User: The only histidine in this sequence of the bacterial Bkd operon transcriptional regulator sits on a helix, facing an antibody Fv. What does the Fv touch there?

Target: MPISVFASIKLERQREEELERFNAAISRWPEVVDCYLMTGQRDYLLRIVVRDLHAYDRFLNEKLTRLDGVASIESSFALSQIKRSNQLPI

Starting Fv: VH: QVQLQESGPGLVKPSQTLSLTCSFSGFSLGNFLFGLGWIRQPSGKGLEWLAYIKIADHTGYNPSLKSRLTISKDTSKNQVSLKITSVTAADTAVYFCARHFQLIFLYWGQGTLVTVSS VL: DIQMTQSTSSLSASVGDRVTITCRASQRINYRLAWYQQKPGKAVKLLIYYASYLEQGVPSRFSGSGSGTDYTLTISSLQQEDFATYFCQQHYDNTATFGQGTKLEIK

Backbone model:
């Protein structure tokens, strides 16, 4: 049973070059199924889909934390999906 | 492969400081979210969490023992250490090192017995 | 702070039985609950995390459920290798507290 982890990312710097490098890296990683550039105090929100906590550990060690310029990561596990809709409300 | 190995003195006299070391391999403490922690188990009793450590000096301690505990790391040696001051017979236990995510203890060492006795 | 109570310290059962072990928190812990298995001479094993997620390599006969303050571990058909001591553990609010343990013994 795969799990979804929502990772809130803060970059050290928010210049266009840093954002472009982050975007390029994220695009290469199949574990990242959604990525949003956010307003507010944090820079990105990712939805990361992995098999289990061990796979999440490996993803962090081998990929996400290896990026230059990541200042902090906050993770929240999705316990269940209460609602999902592919149609926008009118 | 994650491996964890505790080492300690075996026997410590009352009032001394107990020092424990966890040597680890198969991961680094450079991960923002995963860390190491210490748990103990007195003979025939339950498990008691002692401390955790993560990157960037993020540490936490069991509030009932906080004044006696110090957790530290040496990333160059792949080691985490725990010190417990002013030990008594109540500190006699098997001491475990474990890798954790948000205090979910994913991988446990085999444990090391420490006896506090005159 | 947060106390975890496993009201049953010892439980006898036979191979093939359905077994339920309960755990109560002194306050709501928002699914921040893990279950562990301990056998003599063996490393402690994580079984269940976030109340209901099965750890890698744990047989599907193990399951977890609950919410708020009340959580359960269920073994649907007990096997010989499942005789062990089981601990629940909260990890809410950057602390960890274990239940007293429930020893599952062969009847």
């Amino acid at each position: 049973m795969p799990i979804s982890v929502f990772a809130s990312i803060k970059l050290e710097r928010q210049r266009e070059e840093e954002l472009e490098r982050f975007n390029a890296a994220i695009s290469r990683w199949p574990e990242v199924v959604d990525c949003y550039l956010m307003t507010g105090q944090r820079d990105y929100l990712l939805r990361i889909v992995v098999r289990d906590l061990h796979a999440y550990d490996r993803f962090l060690n081998e990929k996400l934390t290896r990026l230059d310029g990541v200042a902090s990561i906050e993770s929240s596990f999705a316990l269940s999906q209460i609602k999902r809709s592919n149609q926008l409300p009118i | 492969q994650v491996q964890l190995q505790e080492s300690g003195p075996g026997l410590v006299k009352p009032s001394q400081t107990l020092s424990l070391t966890c040597s680890f391999s198969g991961f680094s403490l450079g991960n923002f979210l995963f860390g190491l922690g210490w748990i103990r188990q007195p003979s025939g009793k339950g498990l008691e969490w002692l401390a955790y450590i993560k990157i960037a000096d993020h540490t936490g301690y069991n509030p009932s023992l906080k004044s006696r505990l110090t957790i530290s790391k040496d990333t160059s040696k792949n080691q985490v250490s725990l010190k417990i001051t002013s030990v008594t017979a109540a500190d006699t236990a098997v001491y475990f090192c474990a890798r954790h995510f948000q205090l979910i203890f994913l991988y446990w060492g085999q444990g090391t017995l420490v006896t506090v006795s005159s | 702070d947060i106390q975890m109570t496993q009201s049953t310290s010892s439980l006898s059962a036979s191979v093939g039985d359905r077994v339920t072990i309960t755990c109560r928190a002194s306050q709501r812990i928002n699914y921040r609950l893990a279950w562990y298995q301990q056998k003599p001479g063996k490393a402690v094993k994580l079984l269940i995390y976030y109340a209901s997620y099965l750890e890698q390599g744990v047989p599907s006969r193990f399951s977890g459920s609950g919410s708020g303050t009340d959580y359960t571990l269920t073994i649907s058909s007990l096997q010989q290798e499942d005789f062990a001591t089981y601990f629940c553990q909260q990890h809410y609010d950057n602390t960890a507290t274990f239940g007293q343990g429930t020893k599952l013994e062969i009847k």

Model: Heavy Y107, light E55 and light Q56 surround that histidine, target H54. Beside it, heavy CDR-H3 covers target L53 and forms a salt bridge with D57. Heavy CDR-H1 spans the helix and a neighbouring strand, while light-chain tyrosines meet target F77 and L79.

Binder residues are labelled heavy or light, and numbering runs sequentially along each chain. Every effect reflects how a model rates a predicted interface, so structures and outcomes are computed, not measured.

User: With the start as the working design, what does light Y53K do?

Model: Light Y53K is predicted to bind worse. The CDR-L2 tyrosine lies against target I3 and L79 and hydrogen bonds to the backbone of A78 and L79. The lysine variant cannot be placed reliably, but a flexible, charged side chain probably suits this hydrophobic patch poorly.

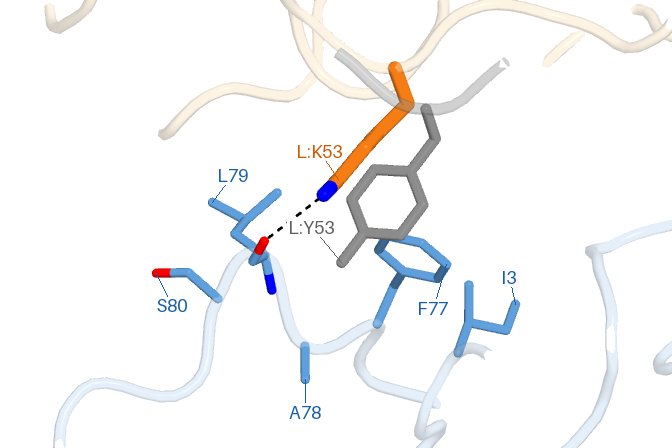
Light Y53K near target I3, F77, A78, L79 and S80, with the old side chain gray, the new one orange and target residues blue. Each close-up shows one of several predicted models, with close polar atoms joined by dashes; a bond that most other predictions lack is treated as absent in the text.

User: What about heavy F32Y/R99F?

Model: Heavy F32Y/R99F is predicted to be harmful. Heavy F32 in CDR-H1 touches target I73, and heavy R99 in CDR-H3 pairs with target D57. The new arrangement is uncertain. Phenylalanine cannot keep that salt bridge, a plausible cost, though either substitution could contribute.

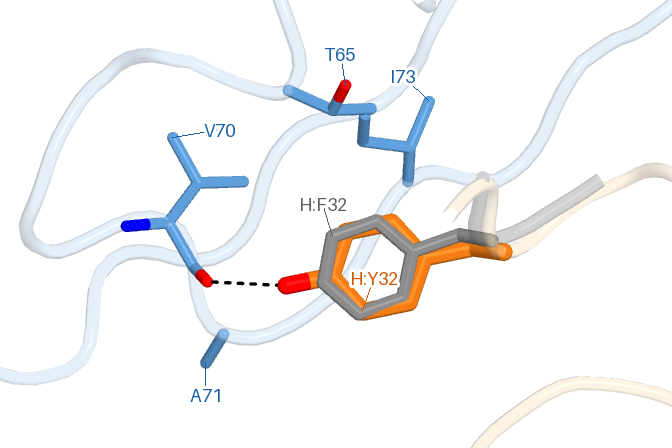
Heavy F32Y beside target T65, V70, A71 and I73.

User: And heavy L106W/light Y49I?

Model: With heavy L106W/light Y49I, the Fv is less likely to bind, by the model. Both original residues, one in CDR-H3 and one in the framework, rest against target L53. No dependable structure emerges, but enlarging one and shrinking the other may spoil the fit around that leucine.

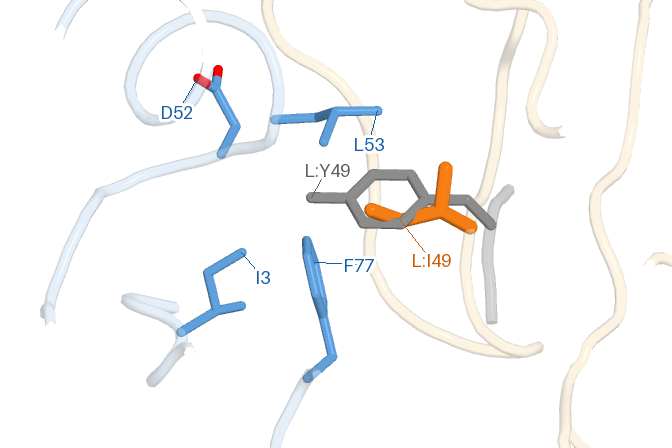
Light Y49I with target I3, D52, L53 and F77.

User: How does light Y31I/Y53F fare?

Model: Light Y31I/Y53F is predicted to bind worse. Both tyrosines contact target L79, and their replacements have no settled position. Phenylalanine keeps the ring at light 53 but lacks the hydroxyl for bonding to the target backbone. That loss cannot be separated from losing the ring at light 31.

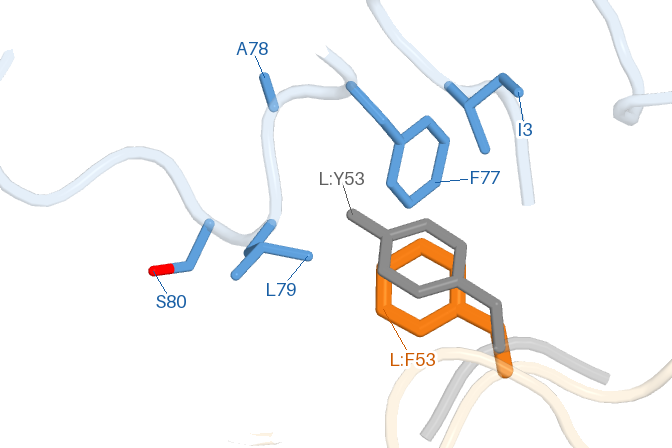
Light Y53F among target I3, F77, A78, L79 and S80.

User: What does light Y31D do alone?

Model: Light Y31D is predicted to be harmful. It removes the CDR-L1 ring lying on target L79, and the model cannot position the variant with confidence. A short, charged aspartate is presumably a poor partner for leucine.

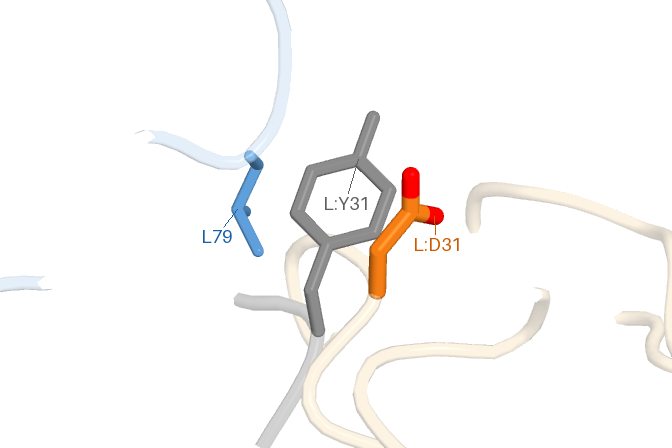
Light Y31D next to target L79.

User: And light Y50L?

Model: Light Y50L is predicted to be harmless, with no gain either. The CDR-L2 tyrosine touches target F77 and L79. Leucine might supply similar hydrophobic contact, but its placement is too uncertain to say. The start remains the working design.

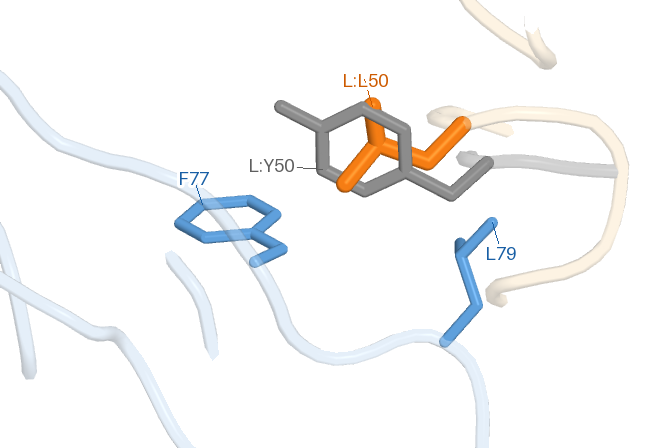
Light Y50L beside target F77 and L79.

User: What happens with heavy G30N/light E55S?

Model: Heavy G30N/light E55S is predicted to bind better and becomes the working design. Heavy 30 in CDR-H1 only grazes target T65, before and after. Light E55 in CDR-L2 contacts and hydrogen bonds to target H54, which serine hardly reaches.

Target H54 also loses its hydrogen bond to heavy Y107 and gains one to the backbone of heavy L106. Light Q56 now bonds to target R58, and heavy F34 reaches target L53. The gain may come from this resettling along the helix, though neither substitution can be credited alone.

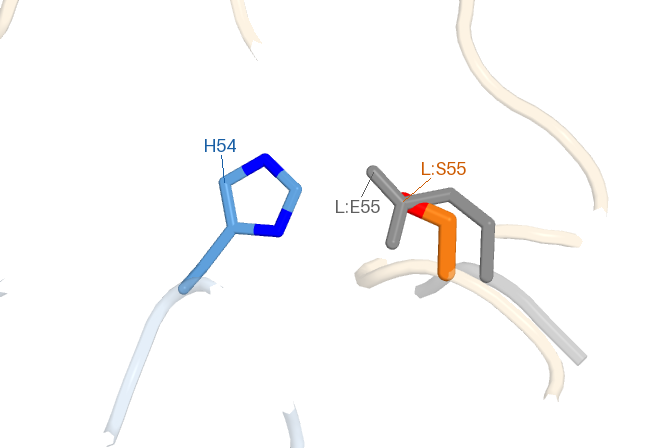
Light E55S next to target H54.

User: What about heavy F32P?

Model: Heavy F32P is predicted to bind about as well, and is not kept. Phenylalanine here spans target A71, S72 and I73. Proline touches only I73, and heavy L33 loses contact with target E74, so the wider coverage of this strand seems dispensable.

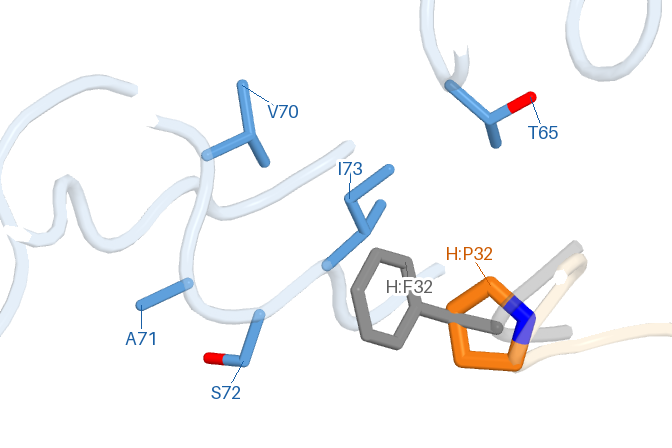
Heavy F32P with target T65, V70, A71, S72 and I73.

User: And heavy Y107T/light Q56S?

Model: Heavy Y107T/light Q56S is much less likely to bind, by the model. Both original residues lie against target H54, and light Q56 hydrogen bonds to target R58. The variant's geometry is unresolved, but the shorter side chains probably fail to reach these partners.

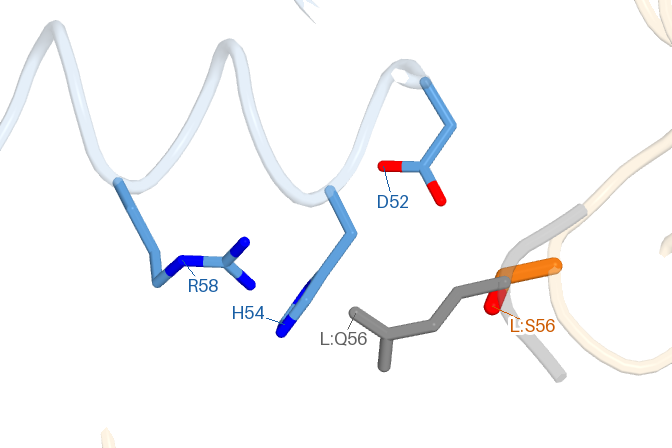
Light Q56S near target D52, H54 and R58.

User: How about heavy R99G/light Y49D?

Model: Heavy R99G/light Y49D is predicted to be very harmful. Heavy R99 supplies the salt bridge to target D57, while light Y49 touches target L53 and F77 and bonds to the L53 backbone. There is no reliable new structure. Removing the ion pair and putting a charge beside hydrophobic residues could both be costly.

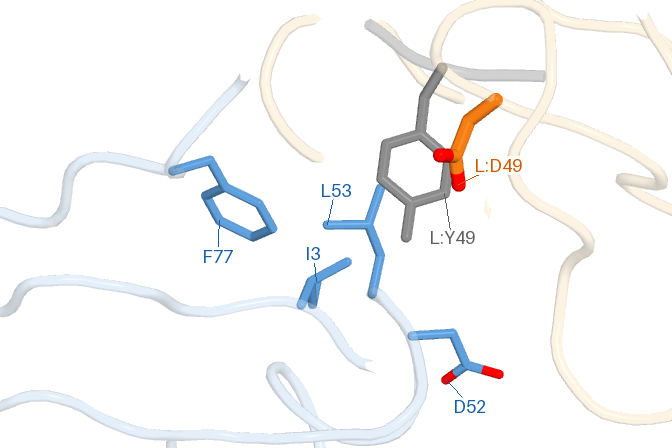
Light Y49D with target I3, D52, L53 and F77.

User: What does heavy Y107R do?

Model: Heavy Y107R is predicted to bind far worse. The CDR-H3 tyrosine rests on target H54, and the arginine variant finds no clear placement. Because this substitution comes alone, it suggests that the histidine favors an aromatic neighbour. Positive charge near target R58 may add to the cost.

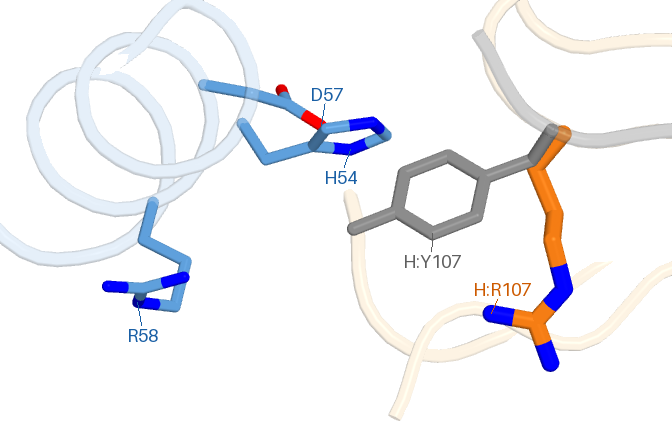
Heavy Y107R beside target H54, D57 and R58.

User: And heavy L33G?

Model: Heavy L33G is predicted to bind far better, and joins the working design. The CDR-H1 leucine contacts target Y56, L60, I73, E74 and S75. Glycine makes no lasting contact, and heavy F34 lets go of target L53, so the contacts do not explain the gain. Perhaps glycine relieves crowding or allows a more favorable loop shape.

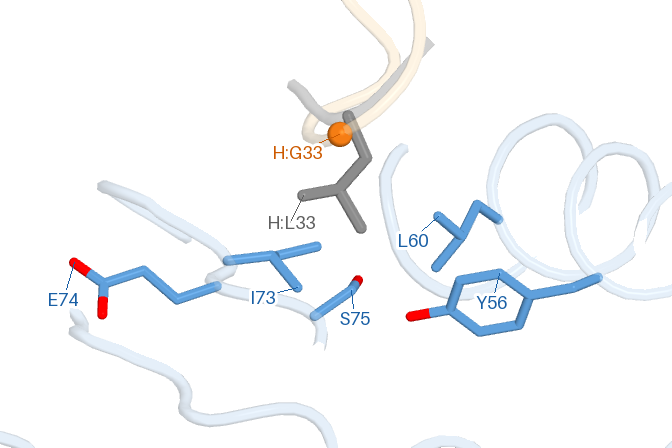
Heavy L33G among target Y56, L60, I73, E74 and S75.

User: What about heavy N31H?

Model: Heavy N31H is predicted to be neutral. The CDR-H1 asparagine hydrogen bonds to both the side chain and backbone of target D57 and touches L60. Histidine gives up the backbone bond but adds contact with target N61 and T65, apparently an even trade. Asparagine stays.

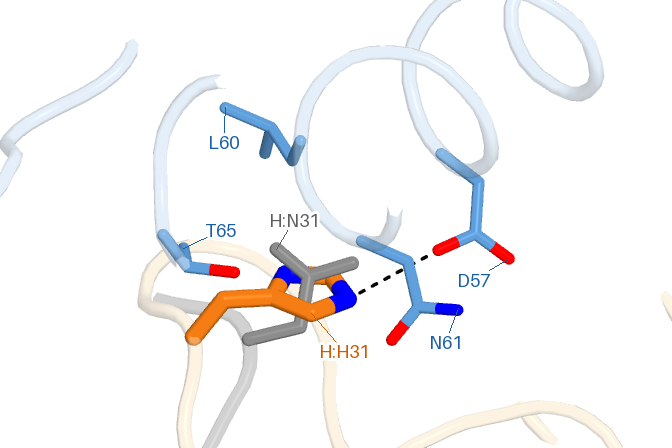
Heavy N31H with target D57, L60, N61 and T65.

User: How does light R32Y fare?

Model: By the model, light R32Y makes the Fv more likely to bind, and it is carried forward. The CDR-L1 arginine only brushes target L79, and tyrosine has no consistent target contact. Any benefit seems indirect, possibly through support of the nearby loops.

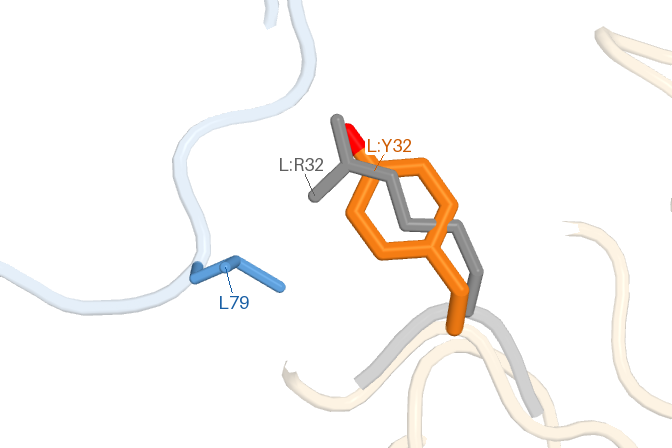
Light R32Y near target L79.

User: And heavy F34Y?

Model: Heavy F34Y is predicted to bind worse. Either ring lies against target Y56, D57 and L60, and tyrosine adds hydrogen bonds to the backbone of L53 and D57. However, heavy R99 loses its packing against target D57, heavy I104 leaves target L53, and light Y49 loses its bond to that leucine's backbone. Making room for the hydroxyl may displace these neighbours.

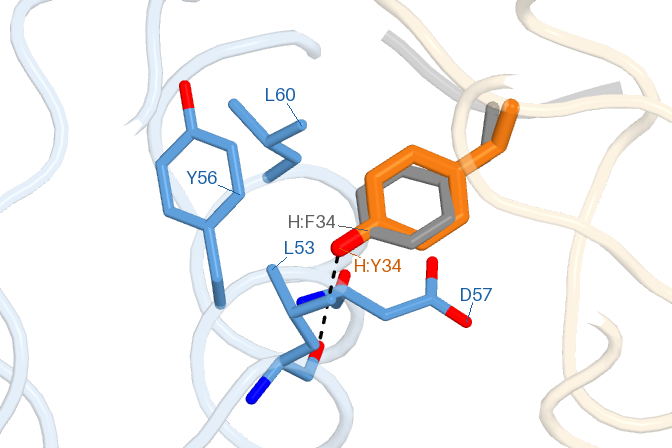
Heavy F34Y beside target L53, Y56, D57 and L60.

User: What about heavy F101L/L106N?

Model: Heavy F101L/L106N is predicted to be severely harmful. In CDR-H3, heavy F101 contacts target L53, Y56 and S75, and heavy L106 contacts target L53 and H54. The variant has no trustworthy placement, but a smaller residue and a polar one probably thin the hydrophobic cover over L53.

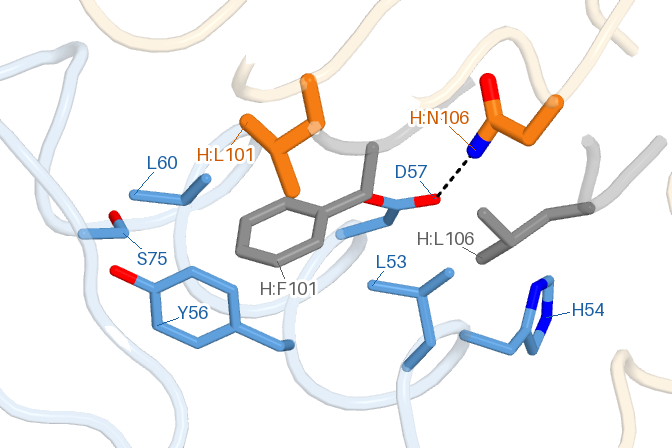
Heavy F101L/L106N with target L53, H54, Y56, D57, L60 and S75.

User: Which design ranks highest overall?

Model: The working design carrying heavy G30N/L33G and light R32Y/E55S does. It is predicted to bind far better than the start, with a confidently modelled interface.

Its sequence: VH: QVQLQESGPGLVKPSQTLSLTCSFSGFSLNNFGFGLGWIRQPSGKGLEWLAYIKIADHTGYNPSLKSRLTISKDTSKNQVSLKITSVTAADTAVYFCARHFQLIFLYWGQGTLVTVSS VL: DIQMTQSTSSLSASVGDRVTITCRASQRINYYLAWYQQKPGKAVKLLIYYASYLSQGVPSRFSGSGSGTDYTLTISSLQQEDFATYFCQQHYDNTATFGQGTKLEIK

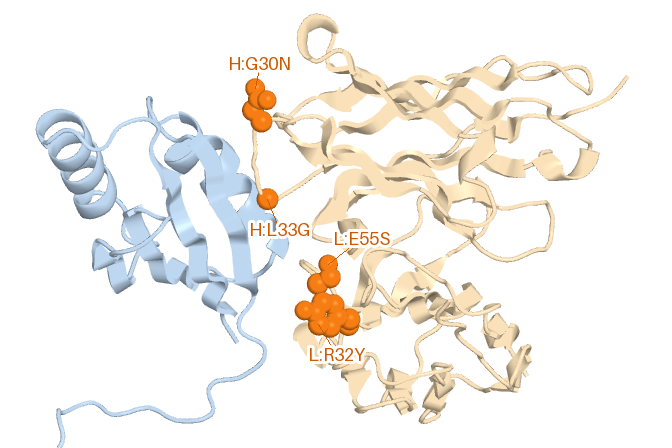
The whole final complex, with the target pale blue, the binder pale orange and side chains that differ from the start as orange spheres.

User: So what does this target want from a binder?

Model: The predictions favor hydrophobic and aromatic cover over the helix. Heavy F101, heavy I104, heavy L106 and light Y49 enclose target L53, heavy F34 lies on target Y56 and L60, and heavy Y107 sets a ring against target H54. Polar partners complete the fit: heavy R99 and heavy N31 for target D57, light Q56 for target R58, and heavy Q102 for the target S75 backbone. Several of these roles rest only on contacts or paired substitutions.

Around target F77 and L79, the model favors tyrosines at light 31 and 53, and tolerates leucine at light 50. It also accepts proline at heavy 32 and histidine at heavy 31. Glycine at heavy 33 and tyrosine at light 32 are preferred despite making no steady target contact, and heavy N30 with light S55 is favored as a pair.

The predictions argue against charged replacements at light 31, light 53 and heavy 107, against stripping the cover from target L53, and against a hydroxyl on heavy F34, even though it adds hydrogen bonds.